# Nanobody variants against the ribosome assembly RNA-binding protein YhbY

The target was YhbY from Bacillota: MLNSKQRAALKSIASRMDAIFQIGKGGINENMCAAIADALEARELIKISVLDNSSEDVKEAARDMAAITDSEVVAVIGRKIILYKQAEKAENRRISLEI

The starting nanobody, numbered sequentially along its chain, was: EVQLVESGGGLVQPGGSLRLSCAASGRTFSFLPLAWYRQAPGKGRELVAGISYSGDTKYADSVKGRFTISRDNAKNTLYLQMNSLRPEDTAVYYCAALPLKAWEYIERVPENRGYWGQGTLVTVSS

All structures and binding effects described here were predicted by computation, and none was measured.

## L100->F

The binder mutation L100->F left the modelled interaction about as strong as before. In CDR3, both leucine and phenylalanine rested against target C33, A34 and I68 and made a backbone hydrogen bond to I68. Binder R113 gained a salt bridge to target E88 without evident benefit, and the starting design remained the current lead.

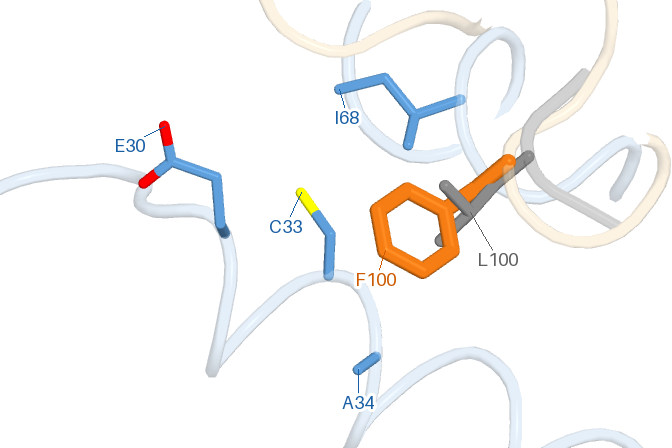
L100->F, with the old side chain in gray, the new one in orange, and target E30, C33, A34 and I68 in blue. Only one of the repeated predictions is pictured each time, with dashes for its possible hydrogen bonds; the description keeps to bonds found in a majority of the models.

## F31->Q/L100->V

With F31->Q/L100->V, the nanobody was expected to be a weaker binder. F31 in CDR1 had touched target N29, E30 and I68, sharing I68 with binder L100. The variant could not be placed reliably on the target. A polar amide and a shorter side chain may both have reduced hydrophobic contact, but their effects could not be separated.

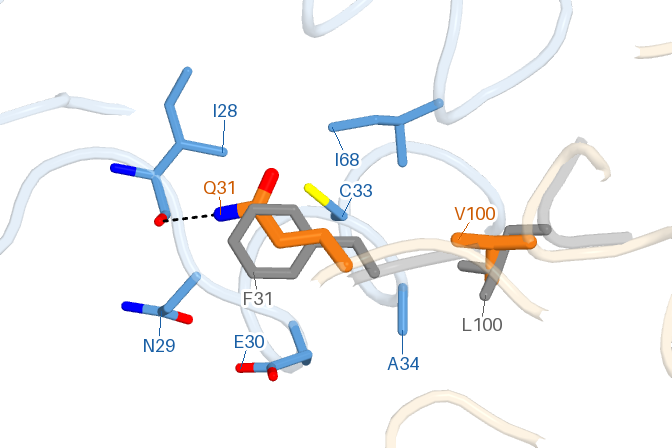
F31->Q/L100->V beside target I28, N29, E30, C33, A34 and I68.

## P99->R

P99->R made the nanobody less likely to bind, by the model. This CDR3 proline had lain against target D70, in a loop. Arginine might seem a natural partner for aspartate, but no dependable bound structure emerged. Proline's compact ring and restricted backbone may have mattered more than an added charge.

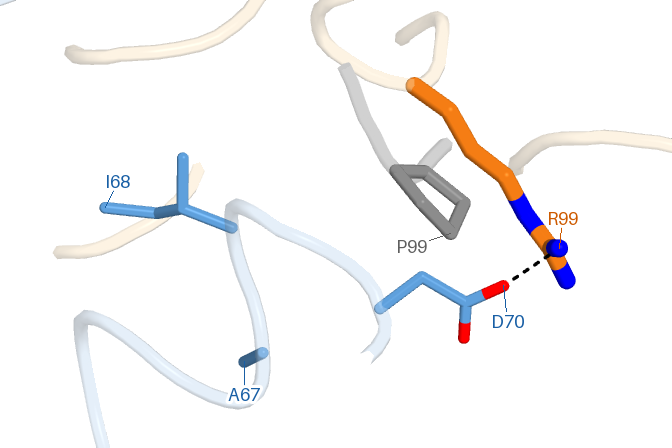
P99->R near target A67, I68 and D70.

## T28->I

T28->I was predicted to stabilize the complex, and this variant became the current lead. The CDR1 residue contacted D64 and I68 on a target helix both before and after, while binder Y115 lost contact with target A67. Exchanging a hydroxyl for more hydrocarbon probably suited the nonpolar side chain of target I68.

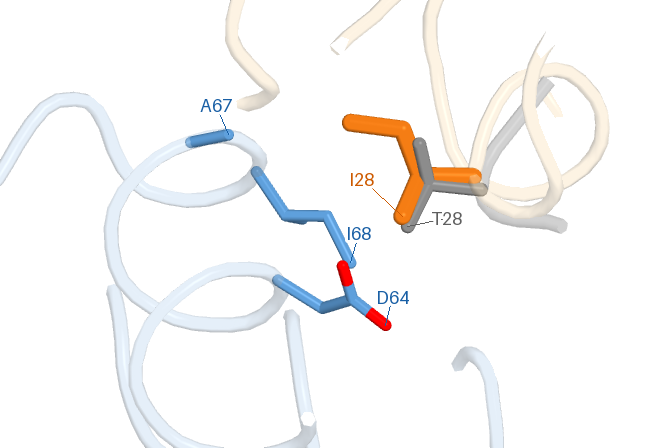
T28->I alongside target D64, A67 and I68.

## Y53->P

The modelled interaction got stronger with Y53->P, which joined T28->I in the current lead. The CDR2 tyrosine had leaned on target E30, whereas proline only grazed it. That reduced contact did not explain the gain, although proline may have favored a suitable loop shape.

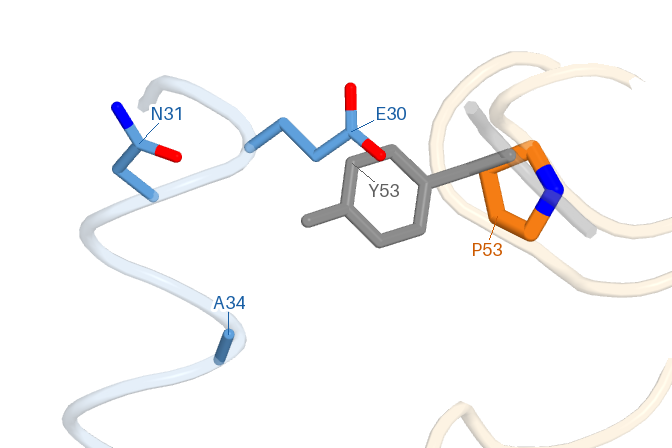
Y53->P with target E30, N31 and A34.

## F31->L

F31->L was about level with the current lead by the score and was not kept. In the lead, binder F31 reached target I28, N29, E30, C33 and I68. Leucine retained N29, E30 and I68, and binder R27 lost its packing against target D64. A smaller hydrophobic side chain apparently sufficed here.

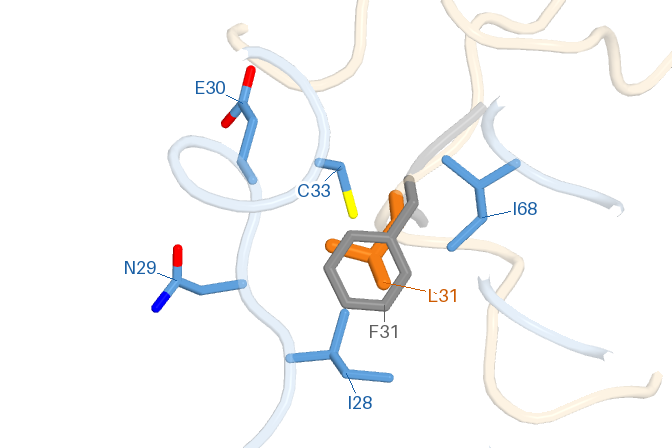
F31->L among target I28, N29, E30, C33 and I68.

## R27->K/F31->H

The CDR1 pair R27->K/F31->H was inferior to the current lead by the score. Binder R27 had formed salt bridges with target E56, E60 and D64, and lysine kept only those to E60 and D64. Histidine touched target I28 and I68 but gave up N29, E30 and C33. Either the narrower charge network or the more polar ring could have been responsible.

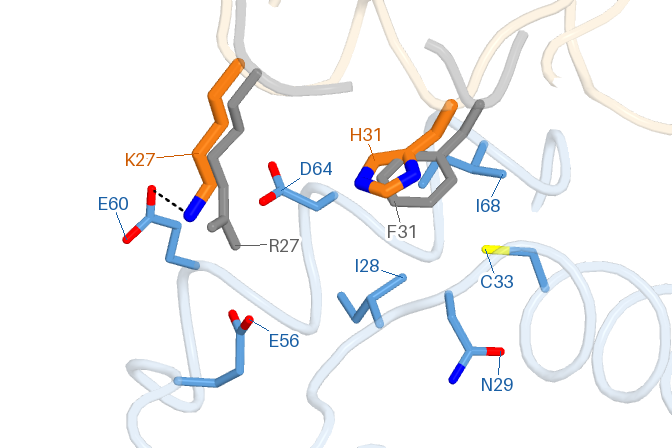
R27->K/F31->H with target I28, N29, C33, E56, E60, D64 and I68.

## P99->L/R113->H

P99->L/R113->H made binding far less likely, by the model. Both CDR3 residues had engaged target D70, the proline by packing and the arginine through a salt bridge. The variant had no trustworthy bound arrangement. Histidine, shorter and mostly neutral, would be a poor substitute in that bridge, but the pair alone could not show which mutation mattered.

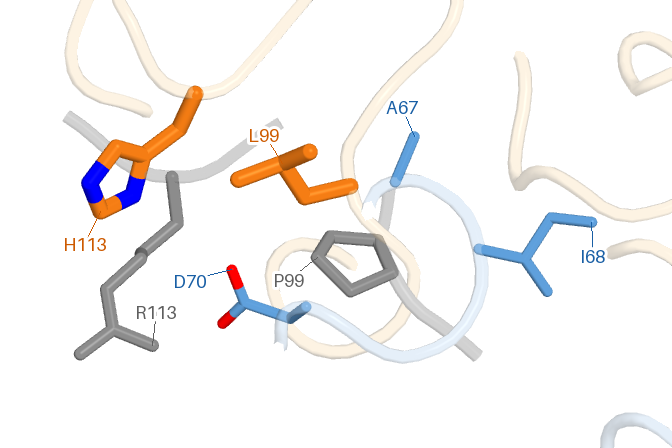
P99->L/R113->H near target A67, I68 and D70.

## P99->L

On its own, P99->L was expected to give a much weaker binder than the current lead. Its placement on the target was again uncertain, even with binder R113 intact. Replacing the proline beside target D70 was therefore enough for a large predicted loss, perhaps because its ring positioned the neighboring L100 backbone for hydrogen bonding.

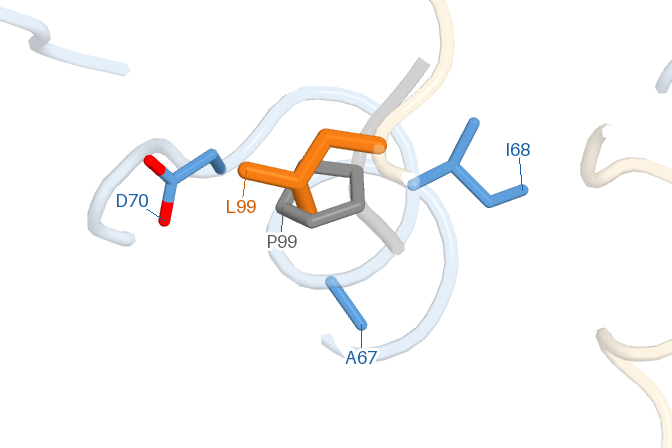
P99->L beside target A67, I68 and D70.

## K101->Y

K101->Y was predicted to destabilize the complex. The CDR3 lysine had lain against target A37 and paired with D38 on the same helix. Tyrosine contacted target E41 and E88 instead, while binder L100 traded packing on target A34 for I68. The new contacts apparently did not repay the lost salt bridge.

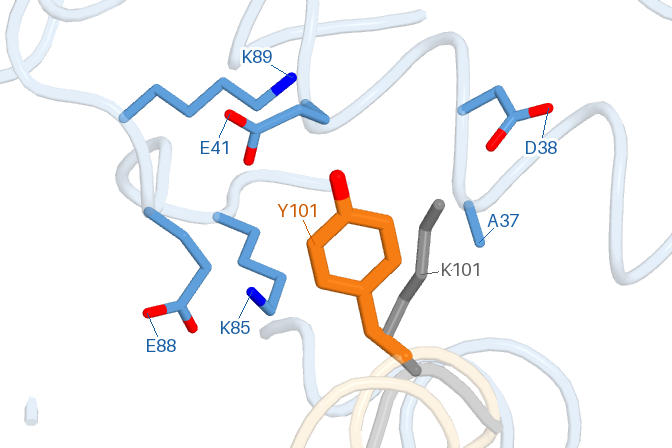
K101->Y with target A37, D38, E41, K85, E88 and K89.

## R27->H/P99->I

By the score, R27->H/P99->I was far inferior to the current lead. Binder R27 had bridged to target E56, E60 and D64, and P99 had met target D70, but the new contacts could not be established. The result resembled the other proline replacements, though losing the arginine's charge may also have contributed.

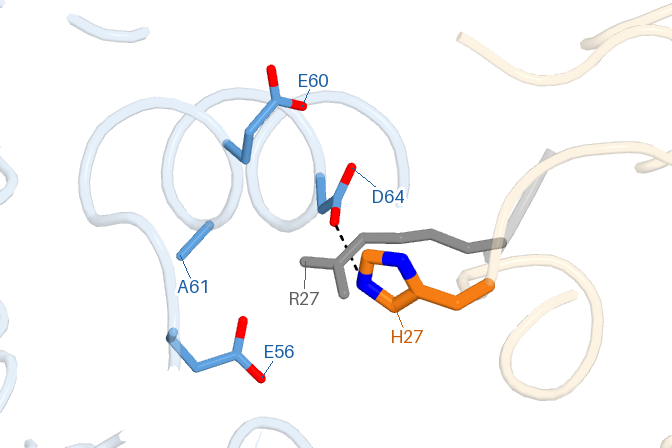
R27->H near target E56, E60, A61 and D64.

## L100->M/Y105->H

With L100->M/Y105->H, the modelled interaction got weaker. Methionine preserved the contacts with target C33 and A34 and the backbone hydrogen bond to I68, and added packing against I68. Binder F31, however, lost target C33. Neither residue at CDR3 position 105 touched the target consistently, so the contacts offered no clear explanation.

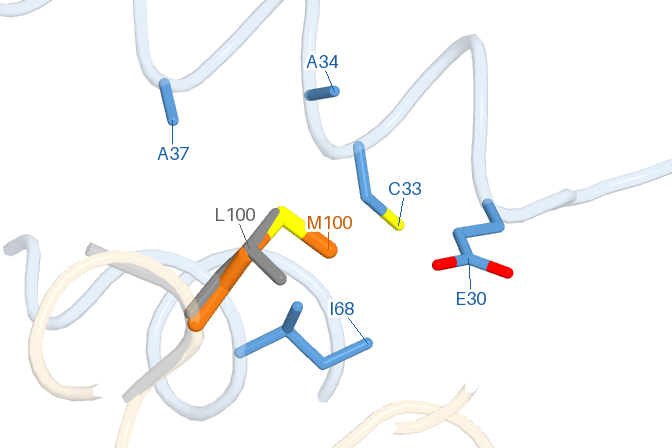
L100->M among target E30, C33, A34, A37 and I68.

## L100->F in the T28->I/Y53->P background

Made in the current lead, L100->F left predicted binding essentially unchanged and was not carried forward. Phenylalanine kept leucine's contacts and added packing against target E30 and I68, while binder F31 lost E30. The two rings may simply have redistributed contact over the same surface.

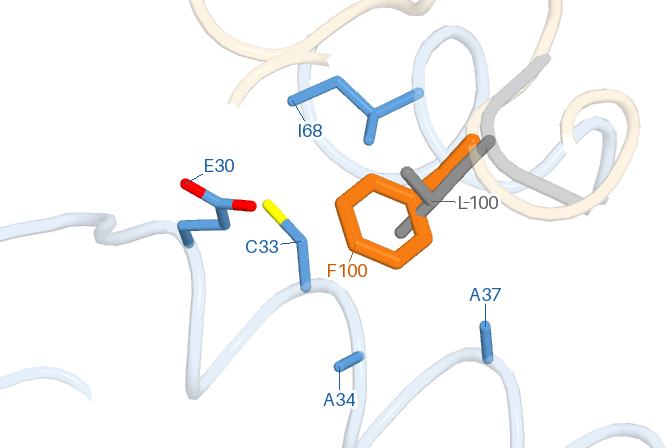
L100->F with target E30, C33, A34, A37 and I68.

## L100->D

L100->D was predicted to destabilize the complex severely. Leucine had covered target C33 and A34, and the aspartate variant had no well-defined binding position. Burying a carboxylate on this nonpolar patch would probably cost its hydration without supplying a partner charge.

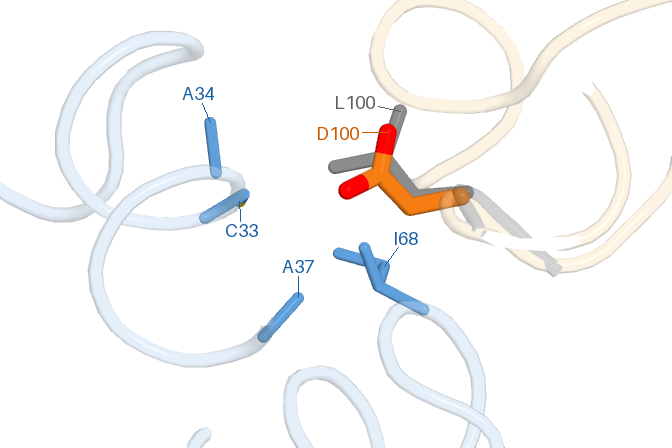
L100->D beside target C33, A34, A37 and I68.

## S30->R/R113->K

S30->R/R113->K was superior by the score, and both mutations entered the current lead. In CDR1, S30 had made no lasting contact, and arginine only brushed target I28. In CDR3, lysine kept the salt bridge to target D70 and also packed against it. That fit, or extra positive charge near an acidic surface, could have helped, but neither mutation was tested alone.

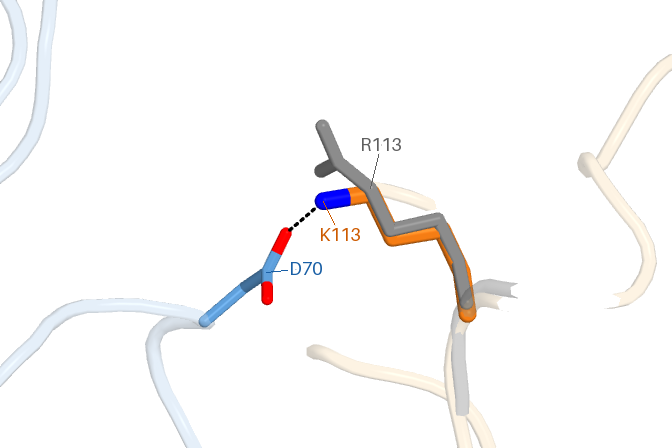
R113->K next to target D70.

## I28->N

The binder mutation I28->N made the modelled interaction much weaker. Asparagine still touched target D64 and I68, and binder Y115 regained target A67, so the contacts alone did not explain the loss. Together with T28->I, the result suggested that this position needed a nonpolar side chain against target I68.

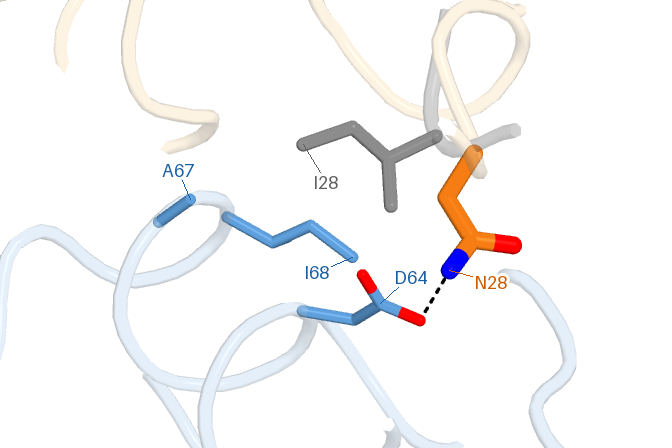
Binder I28->N alongside target D64, A67 and I68.

## L100->A/K113->S

The L100->A/K113->S variant was expected to be a far weaker binder than the current lead. Alanine kept the backbone hydrogen bond to target I68 but lost C33 and A34, and serine scarcely reached target D70, with no salt bridge. Binder I28 and P53 gained contacts with target A67 and E30, respectively, while binder E104 came close to the like-charged target D38. Lost packing, lost charge pairing and repulsion could all have contributed.

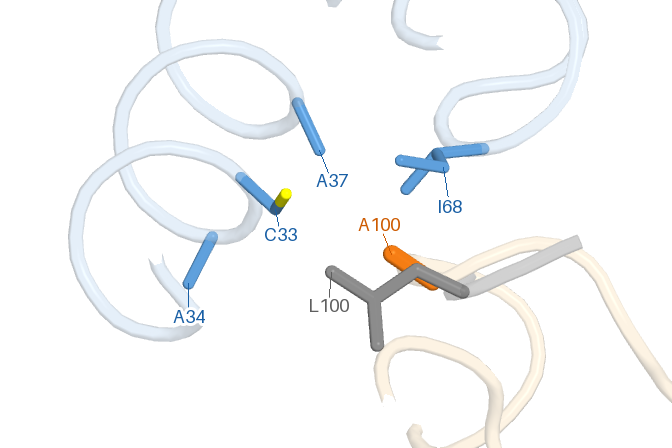
L100->A with target C33, A34, A37 and I68.

## The final design: T28->I/S30->R/Y53->P/R113->K

The best design overall was far superior to the start by the score, and its interface was predicted with confidence. Its sequence was: EVQLVESGGGLVQPGGSLRLSCAASGRIFRFLPLAWYRQAPGKGRELVAGISPSGDTKYADSVKGRFTISRDNAKNTLYLQMNSLRPEDTAVYYCAALPLKAWEYIERVPENKGYWGQGTLVTVSS

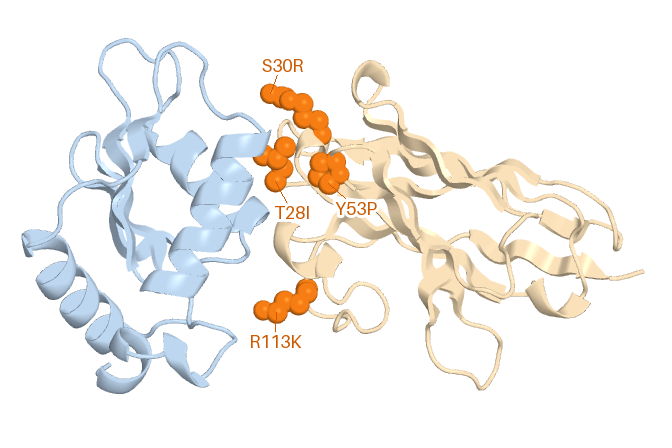
The whole final complex, with the target in pale blue, the binder in pale orange and the side chains from T28->I/S30->R/Y53->P/R113->K as orange spheres.

## What YhbY wanted from a binder

The predictions favored a hydrophobic center around target I68, which binder I28, F31 and L32 all touched. Binder L100 hydrogen-bonded to its backbone while covering target C33 and A34. Isoleucine was preferred over threonine and asparagine at binder position 28, whereas leucine and phenylalanine served about equally at positions 31 and 100.

Around that center, the model favored positive side chains facing target acids: binder R27 against E56, E60 and D64, K101 against D38, and lysine or arginine at position 113 against D70. It also favored proline at binder positions 53 and 99, possibly for loop shape. S30->R and R113->K were supported only as a pair.

The predictions argued against a polar residue at binder position 28, an acid at 100, trading the charge at 101 for tyrosine, and every variant that replaced P99. Additional contacts alone were a poor guide, and the chemical match between each side chain and the surface it faced appeared to matter more.